# Minibinder mutants against a DUF1694 protein

The target is a DUF1694 domain-containing protein from Ligilactobacillus agilis.

Target sequence: MSDQLEDRLTQSLAGTPHLKPDEQRRYLGTFRERVSLTLTYDQAQSDFYLARLKDEMLAHPDYQLAIRSDLNETPLNKLLSFASQHELKTVLKADEASQNPSPYALVLASPSQALHVEVIDVAEKYPQEENSHPKPSHPSFWQKLFD

Starting binder sequence: MIRISFYSQDEDGNLFLLSEKEVPDEDSINNVELLKEAQRAAAREGGDDPDDVDLSKIPIIIFMDYDEDGNKILIYIVEYKGEEYTYVVQFVEQ

Structure prediction before any mutation:
Amino acid sequence: MSDQLEDRLTQSLAGTPHLKPDEQRRYLGTFRERVSLTLTYDQAQSDFYLARLKDEMLAHPDYQLAIRSDLNETPLNKLLSFASQHELKTVLKADEASQNPSPYALVLASPSQALHVEVIDVAEKYPQEENSHPKPSHPSFWQKLFD
Amino acid sequence: MIRISFYSQDEDGNLFLLSEKEVPDEDSINNVELLKEAQRAAAREGGDDPDDVDLSKIPIIIFMDYDEDGNKILIYIVEYKGEEYTYVVQFVEQ
């Protein structure tokens, strides 16, 4: 059973391992108030959104990245390499059968502090230009976002 | 060249070499394969054939540290069938 691993995550995040179990399942082992950024599976296939995740991980090296264990191997390997290179902690969460499965493949969160981040969805927080009506062109801006 | 040494660690802290390989540089390190090697080793220690196990169901914590000589290591803590298994991967520049 994954209870021992879950207890280690909870000891760093919440203290009592059974508080709000549906919320912890949704956010891959943490509470909504601690979440900085979330990515769904589709979003995790985007190099643009992964670069935004990496930007936030570098800005907050004390945060922890929870990864659903069935993430596609290409983004998974890049994230694991990035975390190792930058001394960041990751945790892989097993896919569990549930009536309310998590929609997220990746959740970035503080292990100890309630963050007051109102917008956590990566696409809402960092919209790509192709998902909006055309505006005056700023090509250098988009080039910087596609690291 | 980087030598990658994969160890299991027992409850007393003793390290037992399970595998070793060399890769040209850091960009050649396959972290997904290392993670899977830890999951497979835990399944094997838990009494199962790793080829019959869905590795995506095996939770794992991964964090980085340094050994006494300053070499980077990765520590995998794998939970399998209610037991916890620790593996250490050492990276030595050649």

All structures and binding effects here are computed rather than measured, and may be mistaken.

## 1. Position 66

Carrying phenylalanine in place of Tyr66, the binder is predicted to bind about as well as the starting design. Removing the hydroxyl from this strand residue costs a hydrogen bond to target Glu87, and binder Lys57 loses its bond to the backbone of target Asp95. Neither seems essential, and the starting design remains the current lead.

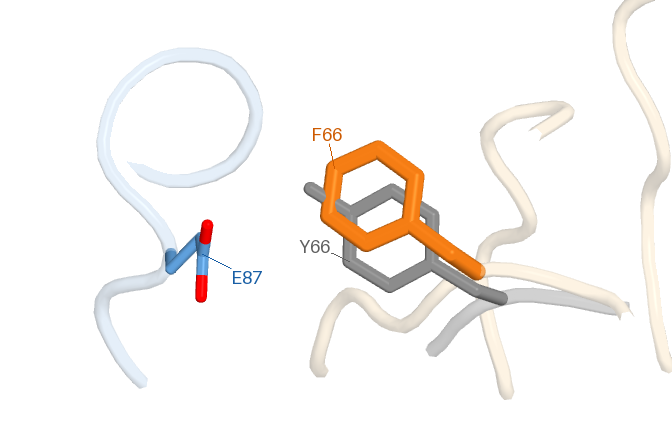
Phenylalanine (orange) in place of binder Tyr66 (gray), with target Glu87 (blue). Each close-up shows one of several predicted models, with close polar atoms joined by dashes; a bond that most other predictions lack is treated as absent in the text.

## 2. Position 72

When leucine is introduced in place of Lys72, predicted binding declines. The lysine, on a strand, only grazes target Ser84 and Gln85, yet the mutant has no reliable docking arrangement. A hydrophobic group may suit these polar neighbors poorly, though such faint contacts explain little.

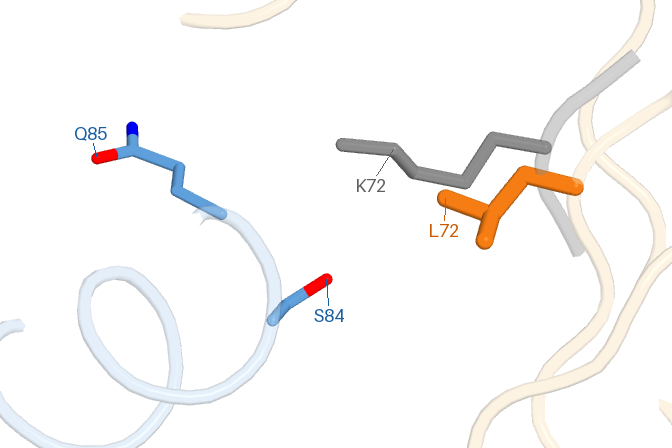
Leucine in place of Lys72, with target Ser84 and Gln85.

## 3. Position 77

The mutant with valine in place of Ile77 looks, in the model, neither better nor worse than the current lead. The isoleucine brushes target Leu5 and Arg8 from its strand, while the shorter valine makes no consistent contact. That light touch appears dispensable.

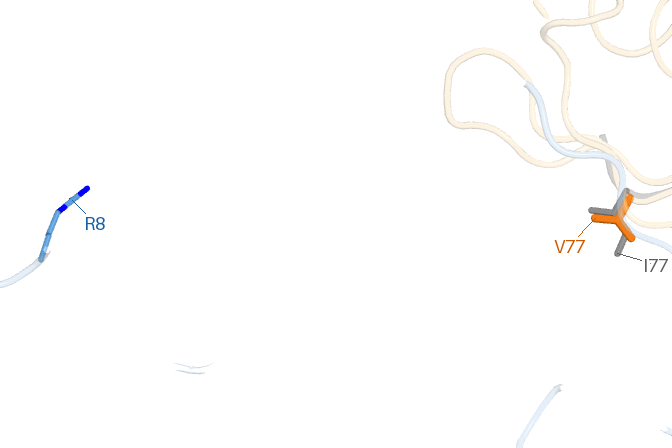
Valine in place of Ile77, with target Arg8.

## 4. Position 56

With lysine in place of Ser56, the computed affinity is higher. This loop position keeps its backbone hydrogen bond to target Ser69, and the longer side chain now rests against target Asp70, where a positive charge is plausibly welcome. The gain comes even though binder Glu33 approaches the like-charged target Glu73 and binder Lys57 loses its backbone partner at target Asp95. This mutant becomes the current lead.

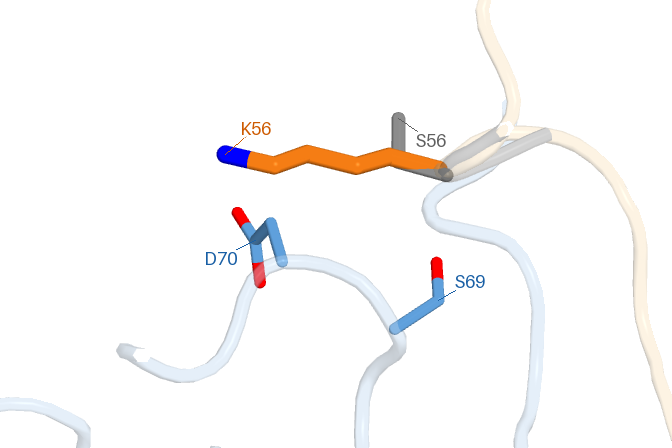
Lysine in place of Ser56, with target Ser69 and Asp70.

## 5. Position 36

With arginine installed in place of Lys36, the binder is expected to be equivalent to the current lead. Either residue forms a salt bridge from the binder's helix to target Glu73, so the charge may matter more than the group bearing it. The binder shifts, setting its Phe63 against target Lys89 and drawing its Glu33 away from target Glu73, to no net benefit. Lys36 stays.

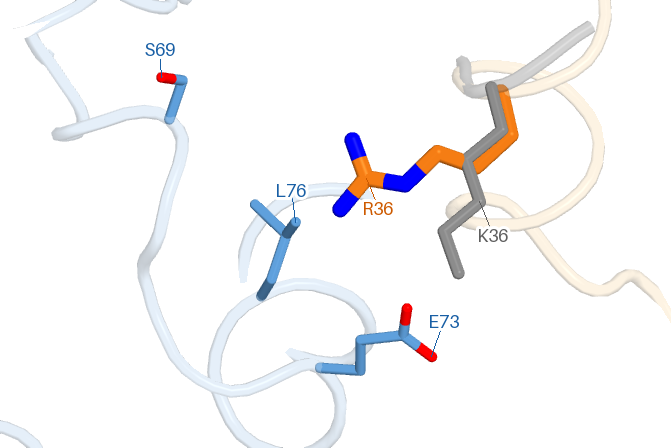
Arginine in place of Lys36, with target Ser69, Glu73 and Leu76.

## 6. Positions 32, 35 and 57

Carrying lysine in place of Val32 and glutamine in place of both Leu35 and Lys57, the binder is predicted to be far weaker. In the current lead, Val32 nestles against target Glu73, Leu76 and Asn77, and Leu35 meets target Leu92, while Lys57 only skims target Ser69 and Ala94. The mutant cannot be placed with confidence. Making the helix's hydrophobic face polar is a likely cause, but the changes are not tested separately.

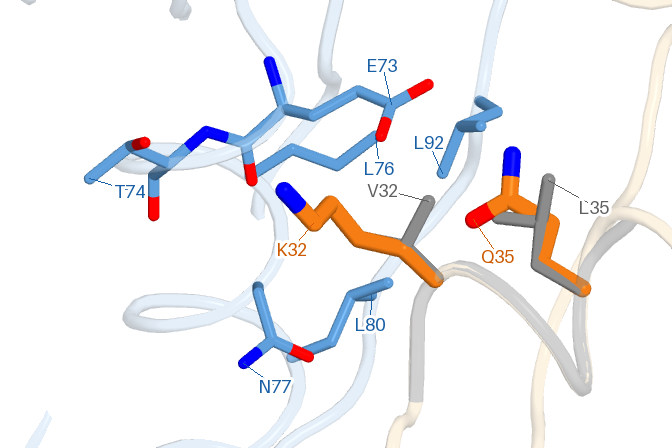
Lysine in place of Val32 and glutamine in place of Leu35, laid onto the earlier design's pose, with target Glu73, Leu76, Asn77, Leu80 and Leu92.

## 7. Position 31

When glycine goes in place of Asn31, modelled binding declines. The backbone hydrogen bond from this helix position to target Asn77 survives, but the packing against target Leu80 and the hydrogen bond to target Ser81 vanish with the side chain. Those losses probably account for the result, perhaps along with glycine's flexibility.

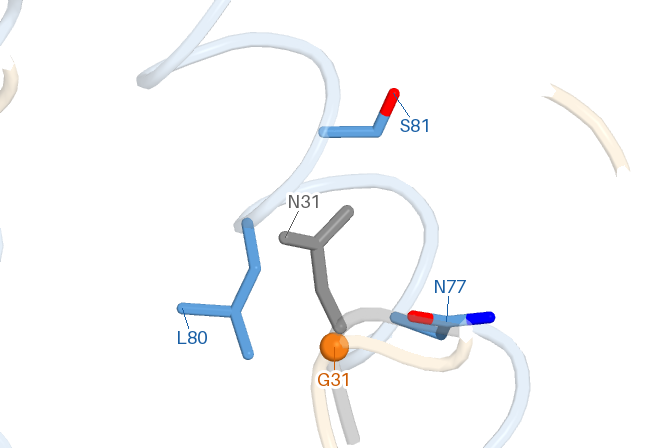
Glycine in place of Asn31, with target Asn77, Leu80 and Ser81.

## 8. Position 31

The mutant with threonine in place of Asn31 looks, by prediction, like a much worse binder than the current lead. Where asparagine engages target Asn77, Leu80 and Ser81, threonine yields no dependable complex. Polarity alone seems insufficient. Threonine branches right beside the backbone, which may crowd this site or strain the helix.

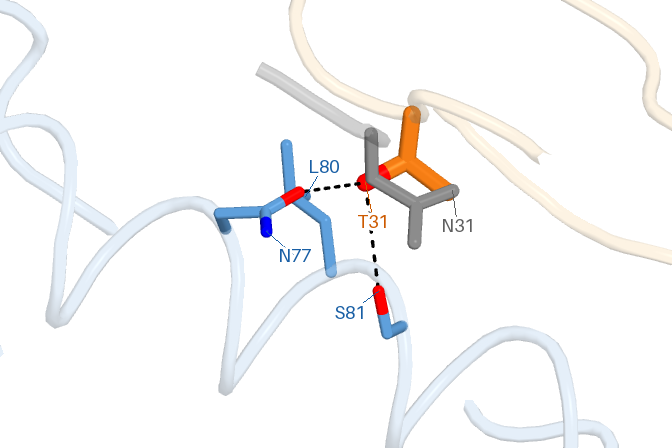
Threonine in place of Asn31, with target Asn77, Leu80 and Ser81.

## 9. Positions 31, 56 and 60

With glycine in place of Asn31, aspartate in place of Lys56 and glycine in place of Ile60, the computed affinity is far lower. No trustworthy binding geometry emerges. Gly31 is already unfavorable alone, and Asp56 would bring a negative charge toward target Asp70. Gly60 strips the side chain from a strand residue that both lies against target Leu92 and pairs with its backbone. All three could contribute.

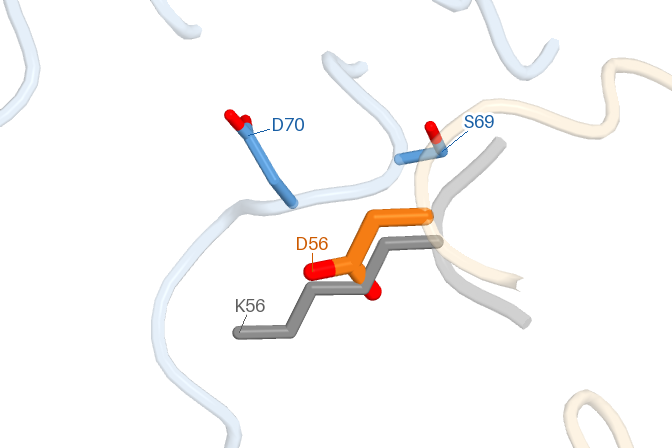
Aspartate in place of Lys56, with target Ser69 and Asp70.

## 10. Position 31

With histidine installed in place of Asn31, the binder is expected to be superior. The backbone bond to target Asn77 persists, and the ring lies against target Leu80 and Ser81, trading the hydrogen bond to that serine for packing. Given the glycine and threonine results, the site seems to favor a side chain that reaches outward before it broadens. This mutant becomes the current lead.

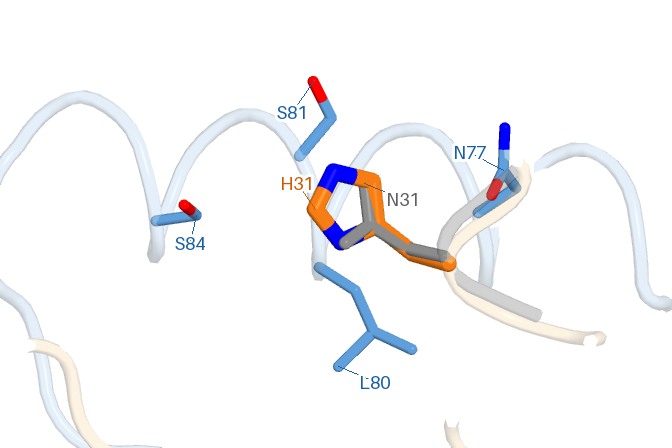
Histidine in place of Asn31, with target Asn77, Leu80, Ser81 and Ser84.

## 11. Positions 30, 35 and 64

Carrying arginine in place of Asn30, lysine in place of Leu35 and isoleucine in place of Met64, the binder is predicted to be much weaker. Position 30 still only brushes target Asn77. Lys35 touches target Leu80 as well as Leu92, Ile64 adds target Ser84 to the existing contact with Glu87, and binder Ile62 reaches target Leu80. The added contacts do not explain the decline. Placing a charge between leucines could be costly, though no mutant isolates that change.

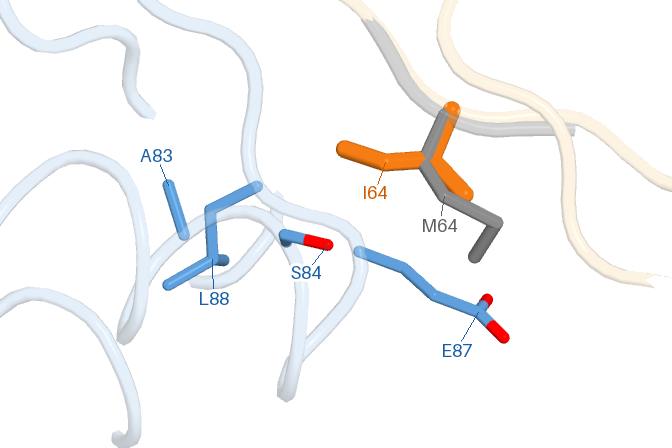
Isoleucine in place of Met64, the old binder laid onto the new pose, with target Ala83, Ser84, Glu87 and Leu88.

## 12. Position 62

When phenylalanine is introduced in place of Ile62, predicted binding falls sharply. This strand residue keeps its backbone pairing with target Thr90, and the ring newly presses on target Leu80 and Ser84. It may be too bulky for the space beside the target's helix, although the contacts alone reveal no fault.

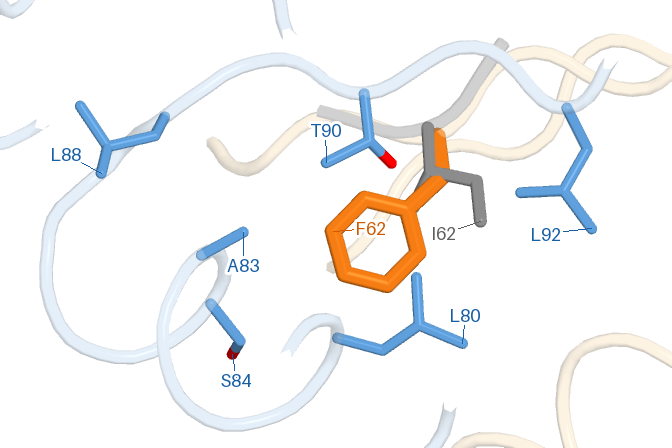
Phenylalanine in place of Ile62, with target Leu80, Ser84, Thr90 and Leu92.

## 13. Position 59

The mutant with glycine in place of Pro59 looks like a better binder in the model. The loop residue itself makes only glancing contact, with target Leu92 before and with Ala94 too afterward. However, binder Lys56 gains a backbone hydrogen bond to target Asp95, and binder Leu35 moves from target Leu92 to Leu80. Removing proline's rigid ring may let the loop settle more closely. This mutant becomes the current lead.

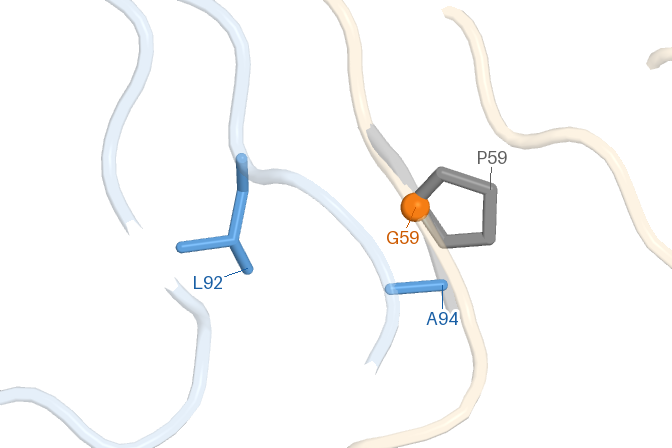
Glycine in place of Pro59, with target Leu92 and Ala94.

## 14. Position 52

With glutamine in place of Asp52, the computed affinity is about the same. Neither loop residue holds a contact with the target, so the lost charge seems unimportant. Binder Tyr66 settles against target Glu87 without evident benefit, and the change is set aside.

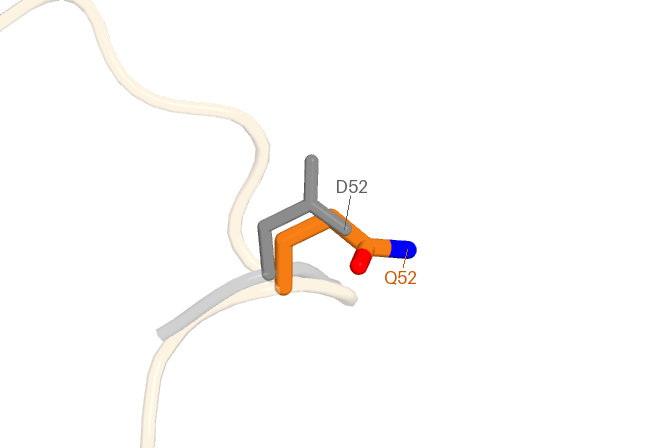
Glutamine in place of Asp52, with no target residue near enough to draw.

## 15. Position 58

With valine installed in place of Ile58, the binder is expected to be inferior. Isoleucine lightly touches target Leu92 and Ala94, whereas valine reaches only the alanine, and binder Leu35 slips from target Leu80 back to Leu92. The extra carbon may help support the loop, but these small differences leave the cause uncertain.

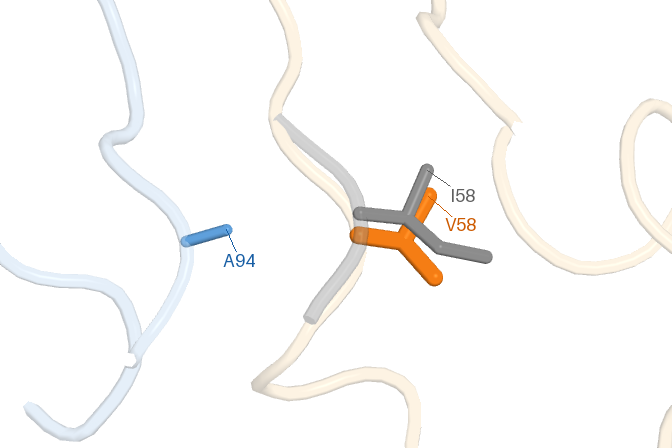
Valine in place of Ile58, with target Ala94.

## 16. Position 24

Carrying glutamate in place of Pro24, the binder is predicted to be no different in strength from the current lead. This loop position has no lasting target contact with either residue. Binder Tyr66 again leans on target Glu87, to no apparent effect, and Pro24 stays.

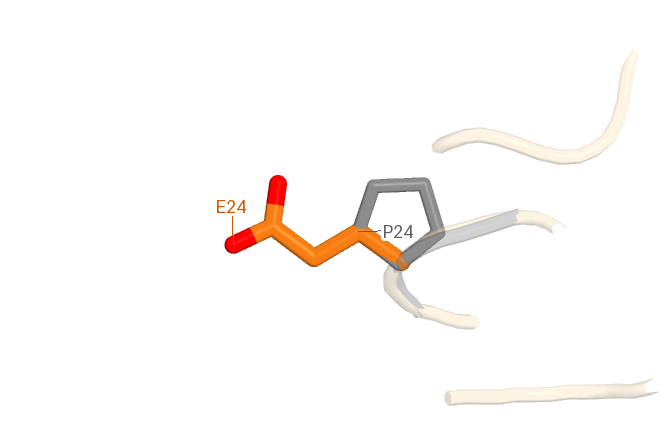
Glutamate in place of Pro24, the old binder laid onto the new pose, with no target residue in range.

## 17. Position 30

When leucine goes in place of Asn30, modelled binding holds steady. Both residues merely skim target Asn77 from a loop, leaving leucine little to bury. Binder Leu35 and Tyr66 pick up contacts with target Leu92 and Glu87, respectively, and the current lead is unchanged.

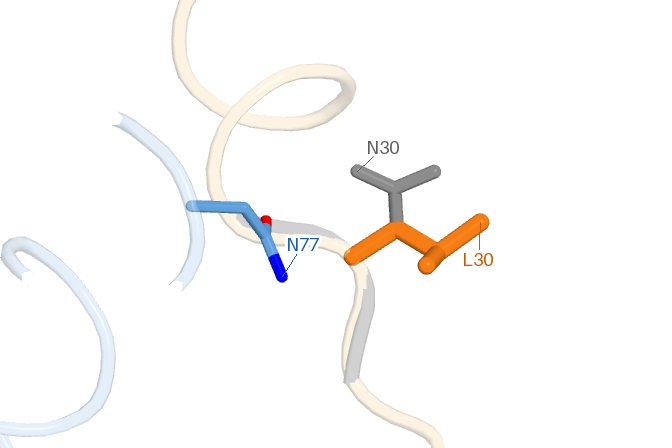
Leucine in place of Asn30, the old binder laid onto the new pose, with target Asn77.

## 18. Positions 60, 75 and 79

The mutant with valine in place of Ile60, threonine in place of Ile75 and serine in place of Glu79 looks, by prediction, like a better binder. Val60 keeps the backbone pairing with target Leu92 but gives up the side-chain packing. Binder Leu35 moves from target Leu80 onto Leu92, and binder Leu74 meets target Ser84. Strand positions 75 and 79 have no stable target contact before or after. The fit may improve through repacking, but no single change can be credited. All three are kept.

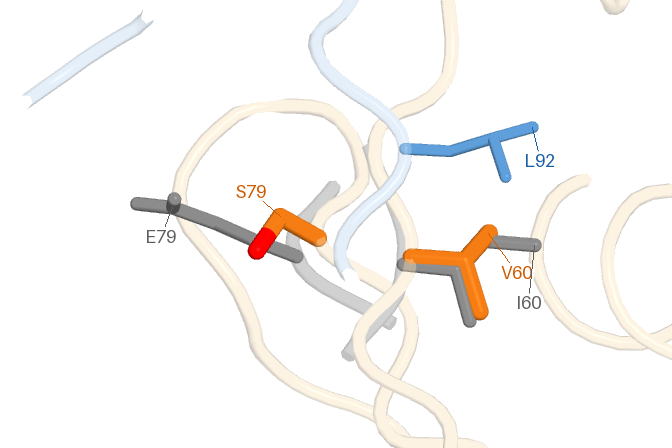
Valine in place of Ile60 and serine in place of Glu79, with target Leu92.

## What the predictions favor

The best design carries His31, Lys56, Gly59, Val60, Thr75 and Ser79. Its interface is confidently modelled, and it is predicted to bind far better than the starting design.

Final binder sequence: MIRISFYSQDEDGNLFLLSEKEVPDEDSINHVELLKEAQRAAAREGGDDPDDVDLKKIGVIIFMDYDEDGNKILTYIVSYKGEEYTYVVQFVEQ

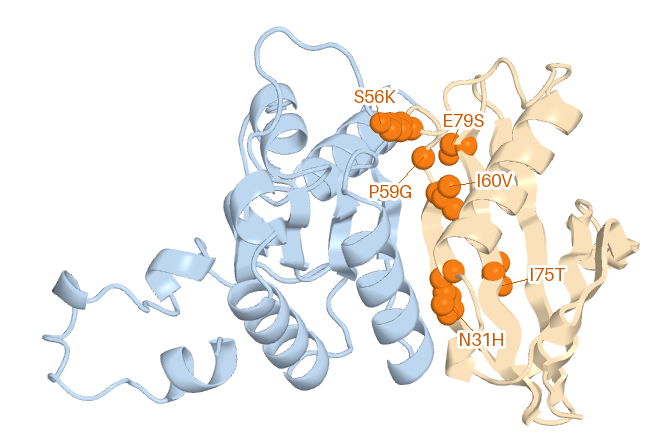
The final complex, with the target pale blue, the binder pale orange and the side chains that differ from the start as orange spheres.

The predictions favor a binder that grips the target's helix while pairing with its strand. On the binder's helix, position 31 does best with histidine against target Leu80 and Ser81. Hydrophobic Val32 and Leu35 cover target Leu76 and Leu92, and either lysine or arginine at 36 serves target Glu73.

Binder positions 60 and 62 bond backbone to backbone with target Leu92 and Thr90, and modest branched side chains, valine and isoleucine, suit them. The preceding loop favors lysine at 56 beside target Asp70, isoleucine at 58 and flexible glycine at 59. Binder Met64 and Tyr66 flank target Glu87, though the tyrosine's hydroxyl appears optional.

The predictions disfavor glycine or threonine at binder position 31, valine at 58, phenylalanine at 62 and leucine at 72. Polar residues at 32 and 35, aspartate at 56 and glycine at 60 are also suspect, although they are seen only in combined changes.